User: The target is the PLAT domain of mouse arachidonate 12-lipoxygenase, 12R-type.

Target sequence: ATYKVKVATGTDFFSGTLDSISLTIVGTQGESHKQRLNHFGRDFATGAVDDYTVQCQQDLGELIIIRLHKEPHSFLAKDPWYCNYVQICAPDCRVYHFPAYQWMDGYETLALREATGK

Starting binder: GLNMELVREFARLARELERVKASGGSFVEAHRLKEQMWDVQARIYREANYKVSYEEFARAVRAA

A model of the two together, with the target as the first chain:
Amino acid sequence: ATYKVKVATGTDFFSGTLDSISLTIVGTQGESHKQRLNHFGRDFATGAVDDYTVQCQQDLGELIIIRLHKEPHSFLAKDPWYCNYVQICAPDCRVYHFPAYQWMDGYETLALREATGK
Amino acid sequence: GLNMELVREFARLARELERVKASGGSFVEAHRLKEQMWDVQARIYREANYKVSYEEFARAVRAA
Repeated sequence: ATYKVKVATGTDFFSGTLDSISLTIVGTQGESHKQRLNHFGRDFATGAVDDYTVQCQQDLGELIIIRLHKEPHSFLAKDPWYCNYVQICAPDCRVYHFPAYQWMDGYETLALREATGK
Repeated sequence: GLNMELVREFARLARELERVKASGGSFVEAHRLKEQMWDVQARIYREANYKVSYEEFARAVRAA
């Protein structure tokens, strides 16, 4: 099952990160493996809106939560990231919204709830 | 394949960024270095025709 993921980094000076960002997607029918987000470019640069394709072994149903995992390289100290939001288009073309609007300062996991008008 | 000249440049920029950060250096200089690093990173992948994994890239940078 293919999920199209959009990640928006803050536009303010210093918002971007060179750190590695991985994603876990949680739905009503299952949970994805943790997957590194890499489109082989200027990933998570200040002001970037990055598009990724994430493959899952199964359809996850309705999306509930995502986890963003900020992970080190051995060649840099930690590099804070301001994430605006994540948007995910599921295989059925339904679009899910995960607002963040906060810093990830260290090597940590941030859980974001889907923002619906239920 | 990896263009090792670019990989060495990326590694050099990373070391310089860490030096600037450790010395309490200019925010402007740190930002400039990060912009250069994103550009060099993108160029490394492009010149490798996107046939290099993140793991291969990271390993090469660590060795440089």

All structures and binding effects here are predictions, not measurements, and may be mistaken.

The binder's Tyr45 rests against the target's Phe40. What does Tyr45→Phe do to affinity?

Expert: Nothing meaningful; predicted affinity holds steady, so the starting design remains the running best. Phenylalanine still meets Phe40, suggesting that the ring matters more than the hydroxyl here.

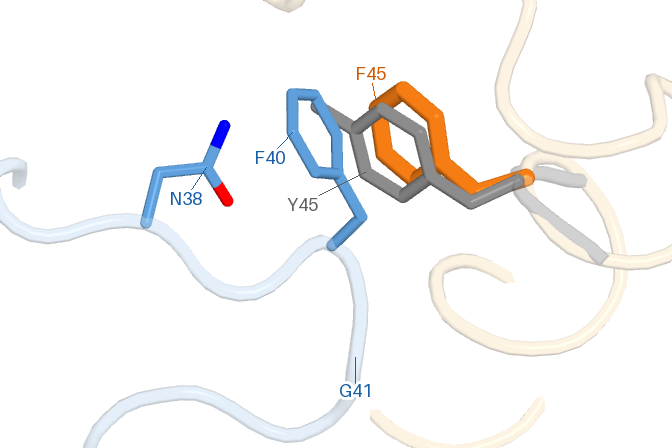
Tyr45→Phe near Asn38, Phe40 and Gly41, with the old side chain gray, the new one orange and target residues blue. Dashes in these pictures mark polar contacts in a single prediction; the description keeps to bonds found in a majority of the models.

User: Binder Lys34 hydrogen-bonds to the target's Gly16 backbone, touches its Leu18 and forms a salt bridge with its Asp79. Which way does binding move with Lys34→Gln?

Expert: Neither way, as modelled, and the change is not kept. Glutamine only grazes target Phe14 and Asp79. Contacts elsewhere come and go, and new packing against target Phe14, Leu18 and Leu76 may offset the losses.

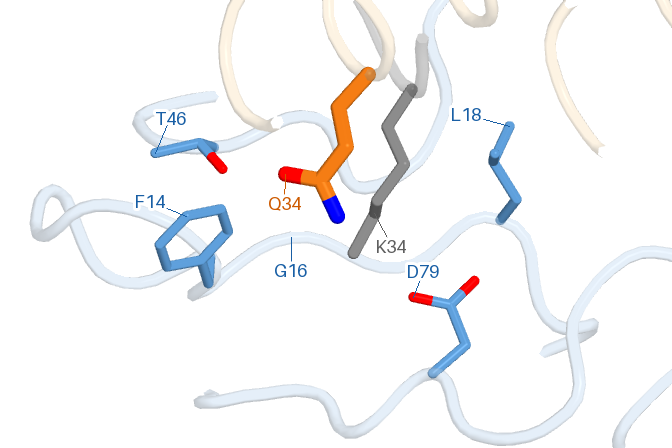
Lys34→Gln beside target Gly16, Leu18 and Asp79.

User: Binder Ala42 sits against target Gly41. Is binding worse or better with Ala42→Gly?

Expert: Worse, by prediction. Glycine hardly reaches Gly41, and removing the methyl group probably costs both a close fit and helix stability.

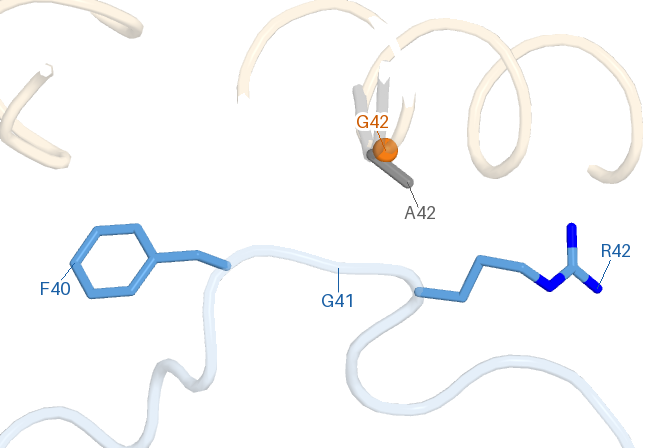
Ala42→Gly beside target Phe40, Gly41 and Arg42.

User: Binder Asp39 forms a salt bridge with target Arg42, and Tyr50, in a binder loop, touches target Phe40. What do Asp39→Ala and Tyr50→Gly do together?

Expert: They sharply lower predicted affinity. Alanine only brushes Arg42, glycine makes no lasting contact, and binder Glu35 loses its backbone hydrogen bond to Arg42. Lost charge pairing and lost aromatic packing could both contribute.

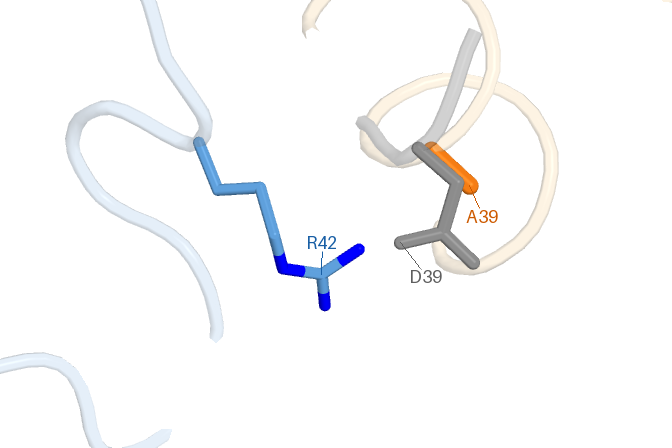
Asp39→Ala beside target Arg42.

User: Binder Lys21 hydrogen-bonds to the target's Lys78 backbone. Which way does binding go with Lys21→Glu plus Tyr45→Ile, at the contact with target Phe40?

Expert: Steeply downward in the prediction. No reliable bound arrangement emerges, so contacts cannot show whether the charge reversal or the missing ring is responsible.

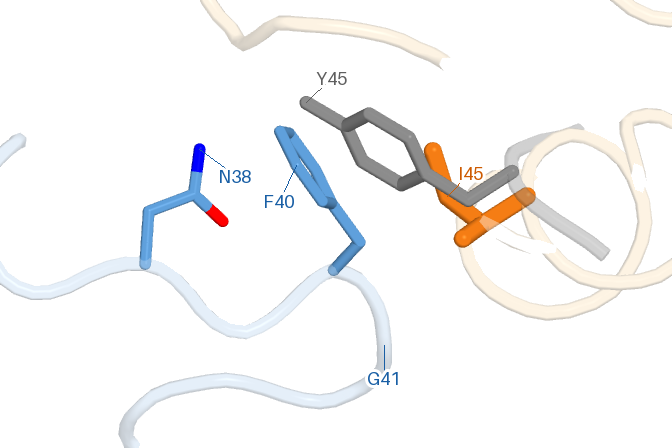
Tyr45→Ile beside target Asn38, Phe40 and Gly41.

User: Binder Glu35 pairs with target Arg42. Trp38, on the same second helix, nestles among target Gly16, Thr17, Leu18, Arg42, Phe44 and Ala45, hydrogen-bonding to Thr17's backbone. Is binding worse or better with Glu35→Arg and Trp38→Ser?

Expert: Far worse, as computed, and the binder cannot be placed with confidence. Serine plausibly leaves the pocket empty while arginine repels Arg42, but their effects cannot be separated.

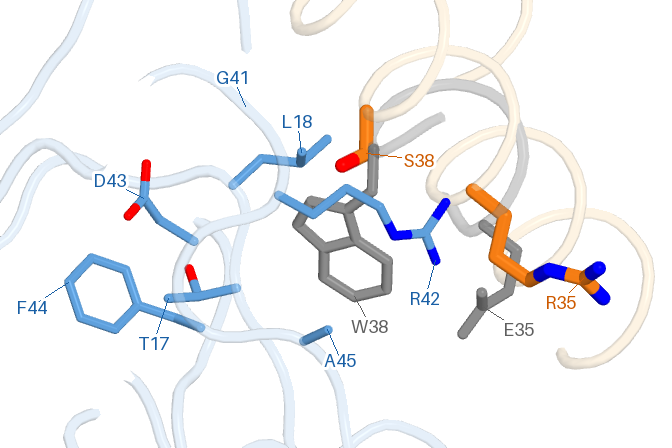
Trp38→Ser and Glu35→Arg near target Thr17, Leu18, Arg42 and Phe44.

User: What do Trp38→Ile, in that pocket, and Asp39→Ala, at the salt bridge to target Arg42, do to affinity?

Expert: They greatly lower predicted affinity, again leaving the binder's placement uncertain. Isoleucine is hydrophobic but probably too small to replace tryptophan, and alanine cannot pair with a charge.

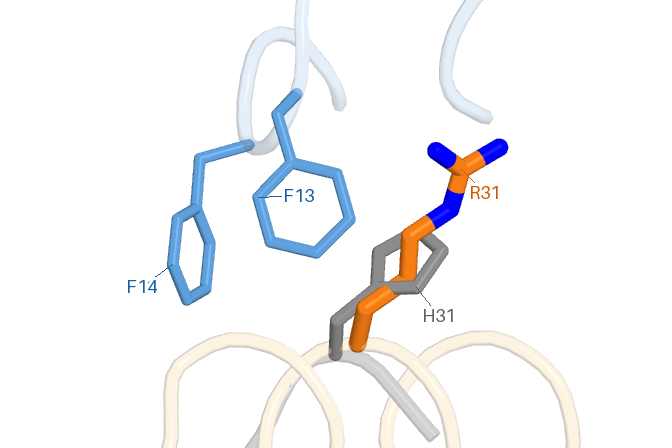
Trp38→Ile and Asp39→Ala are taken up after the next design.

User: Binder His31 touches target Phe13 and Phe14, while binder Ala42 meets target Gly41. What do His31→Arg and Ala42→Arg do to affinity?

Expert: They lower predicted affinity. Binder Arg31 keeps only Phe13, which binder Phe27 now also touches. The new arginine at position 42 meets the target's Gly41 and Arg42, where like charges may repel.

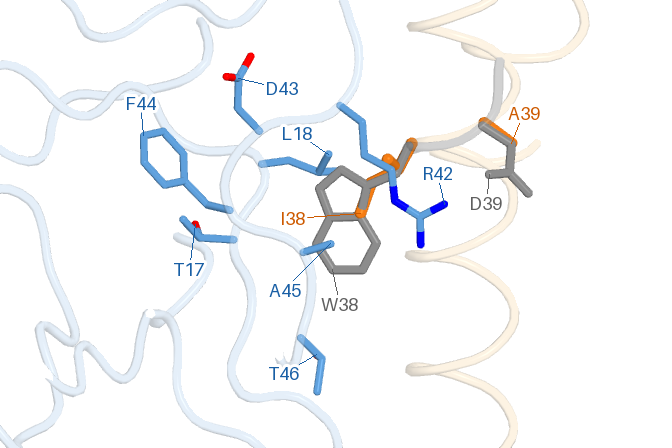
Trp38→Ile and Asp39→Ala near target Thr17, Leu18, Arg42 and Phe44.

User: Binder Val28 grazes target Phe14. Binder Arg62 lies against target Ser74 and Phe75, hydrogen-bonding to the serine. Is binding worse or better with Val28→Ala and Arg62→His?

Expert: Better, by prediction, and this design becomes the running best. Ala28 has no stable contact, and His62 keeps only Phe75. Binder Ala30 gains target Phe14, while binder Ala14 loses target Leu76. These contacts do not clearly explain the gain, and neither change can take sole credit.

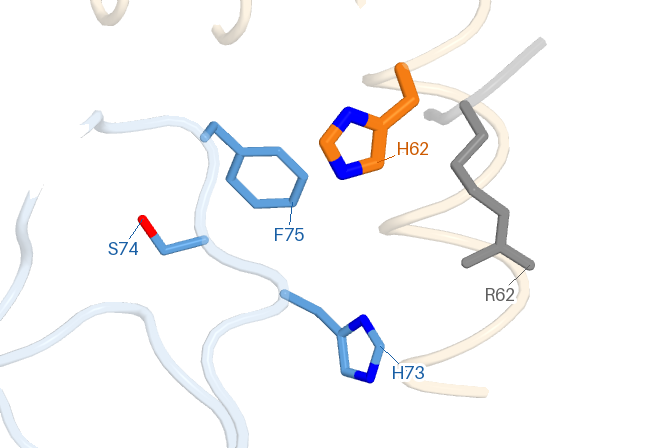
Arg62→His beside target His73, Ser74 and Phe75.

User: In that design, Tyr54 on the binder's third helix touches target Ser20 and Arg36. What does Tyr54→Arg do to affinity?

Expert: It lowers predicted affinity considerably. Arginine hydrogen-bonds to the target's Ser20 and Leu18 backbone and touches its His73, but contacts with target Phe14, Phe75 and Ala77 are lost elsewhere. A positive charge near Arg36 may unsettle the wider fit.

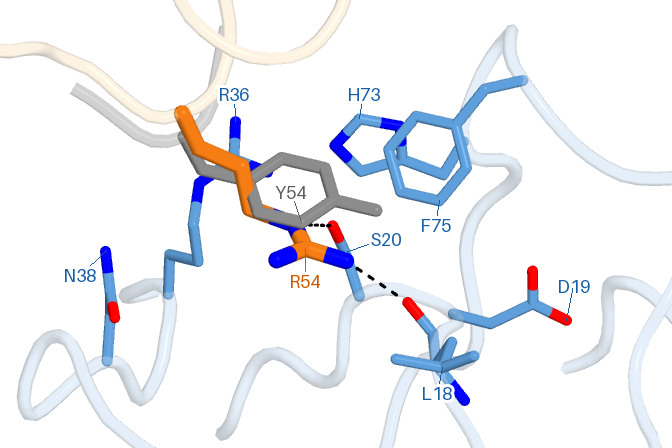
Tyr54→Arg among target Leu18, Ser20, Arg36 and His73.

User: Which way does binding move with Ala42→Ser and Tyr45→Trp, at the contacts with target Gly41 and Phe40?

Expert: Strongly downward, as modelled. Serine only skims target Gly41 and Arg42, while tryptophan still meets Phe40. The added polarity, the larger ring or both may fit this loop poorly.

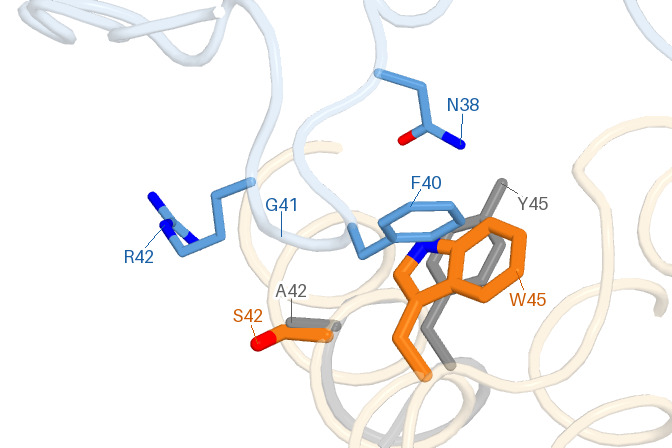
Tyr45→Trp and Ala42→Ser beside target Phe40, Gly41 and Arg42.

User: Binder Ala58 touches target Phe75. Is binding worse or better with Ala58→Val plus Tyr45→Val, opposite target Phe40?

Expert: Much worse in the prediction, with no dependable bound structure. Losing the ring, crowding Phe75 or weakening the helices with branched valines could each play a part.

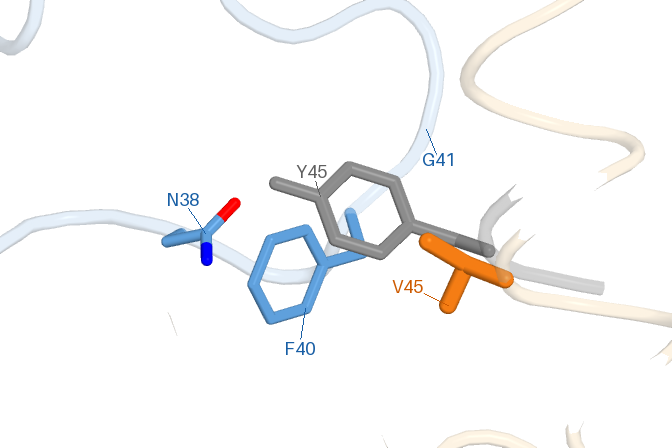
Tyr45→Val beside target Asn38, Phe40 and Gly41.

User: In the running best, Trp38 hydrogen-bonds to the backbones of target Thr17 and Asp43, and His62 touches target Phe75. What do Trp38→Phe and His62→Arg do?

Expert: They lower expected affinity. Phenylalanine keeps the pocket contacts but neither hydrogen bond, and arginine meets target Ser74 instead of Phe75. Either loss could matter.

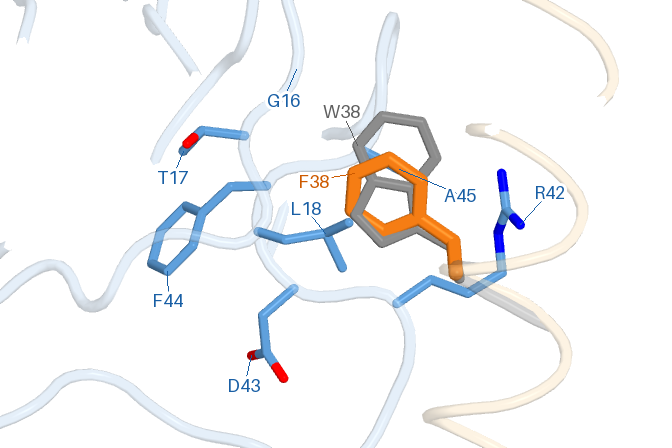
Trp38→Phe among target Thr17, Leu18, Asp43 and Phe44.

User: Which way does binding go with Asp39→Glu and Tyr45→Arg, replacing partners of target Arg42 and Phe40?

Expert: Far downward, as computed, and the binder's position becomes uncertain. Glutamate keeps the charge but alters its reach, while arginine replaces a ring that Phe40 seems to favor.

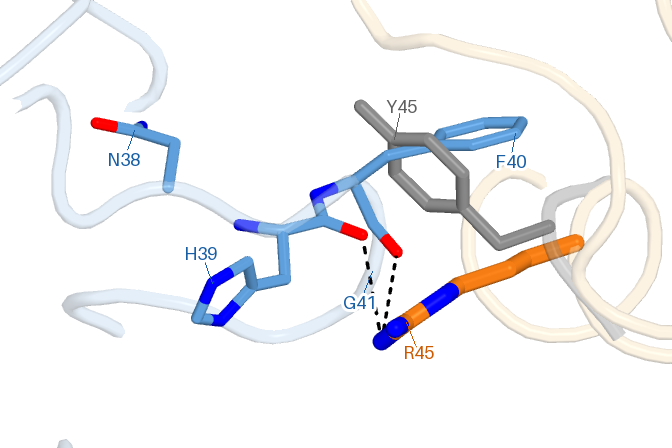
Tyr45→Arg beside target Asn38, His39 and Phe40.

User: Leu17, on the binder's first helix, touches target Leu76. Is binding worse or better with Leu17→Ile?

Expert: Better, by prediction, making this the running best. Isoleucine still meets Leu76, and binder Tyr45 gains a hydrogen bond to target Asn38. The different branching may subtly adjust how the binder sits.

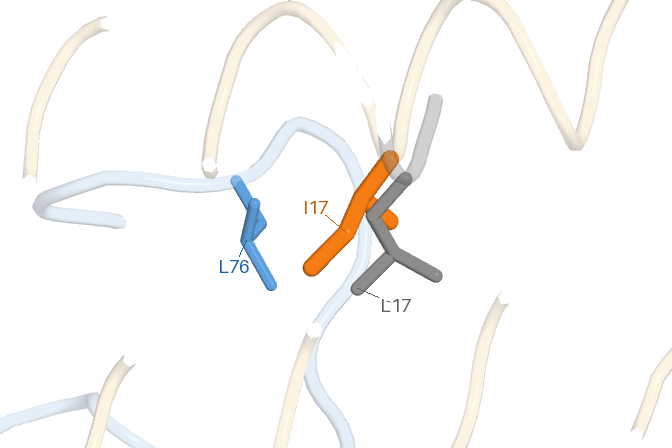
Leu17→Ile beside target Leu76.

User: On that design, what does Trp38→Phe alone do, where tryptophan bonds to target Thr17 and Asp43?

Expert: It lowers predicted affinity. The pocket contacts persist, but both backbone hydrogen bonds vanish. New bonds from binder Tyr54 to the backbones of target Leu18 and Ser20 apparently cannot replace tryptophan's larger ring and NH donor.

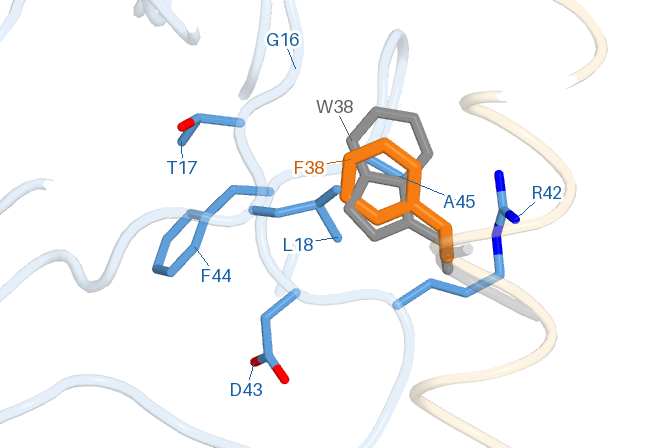
Trp38→Phe among target Gly16, Thr17, Arg42 and Asp43.

User: Binder Tyr45 now engages target Asn38 and Phe40. Which way does binding move when Tyr45→Phe accompanies Trp38→Phe in the pocket?

Expert: Sharply downward, as modelled. Both positions lose their hydrogen bonds, Phe38 misses target Gly16, and binder Tyr54 trades target Ser20 and Arg36 for His73. The drop exceeds that for Trp38→Phe alone, suggesting that Tyr45's hydroxyl, dispensable earlier, matters in this setting.

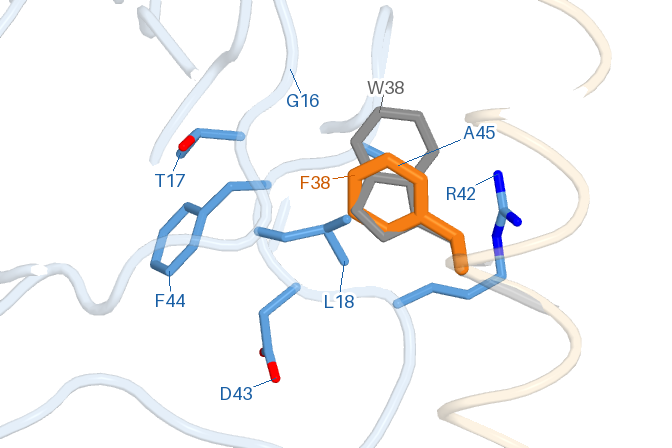
Trp38→Phe among target Gly16, Thr17, Phe44 and Ala45.

User: Which design is best overall, and what does this target want?

Expert: The design carrying Leu17→Ile, Val28→Ala and Arg62→His is predicted to bind far better than the start, with a confidently modelled interface.

Its sequence: GLNMELVREFARLAREIERVKASGGSFAEAHRLKEQMWDVQARIYREANYKVSYEEFARAVHAA

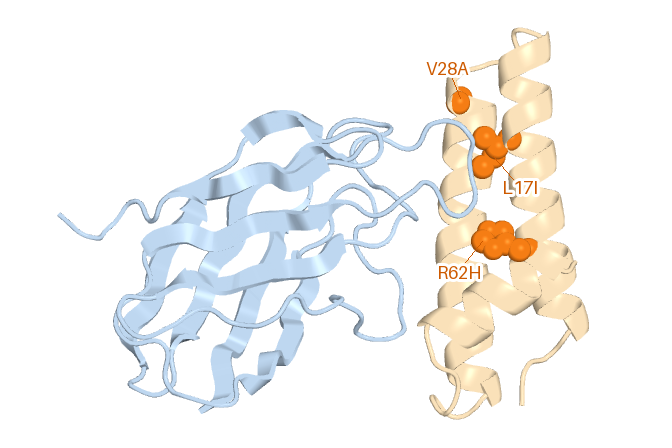
The final complex, with the target pale blue, the binder pale orange and side chains that differ from the start as orange spheres.

The predictions favor a second helix anchored by Trp38, which fills a pocket between target loops and hydrogen-bonds to their backbone. Around it, they favor acidic Glu35 and Asp39 facing target Arg42, a small alanine at position 42, and Tyr45 and Tyr50 against target Phe40, though much of that evidence comes from paired changes. On the flanking helices, they favor Ile17 against target Leu76 and Tyr54 against target Ser20 and Arg36. Ala28 and His62 are supported only as a pair, while position 34 tolerates glutamine.

They disfavor smaller residues at binder position 38, glycine at 42, and designs that remove the ring at 45 or add positive charge near the target's Arg36 or Arg42.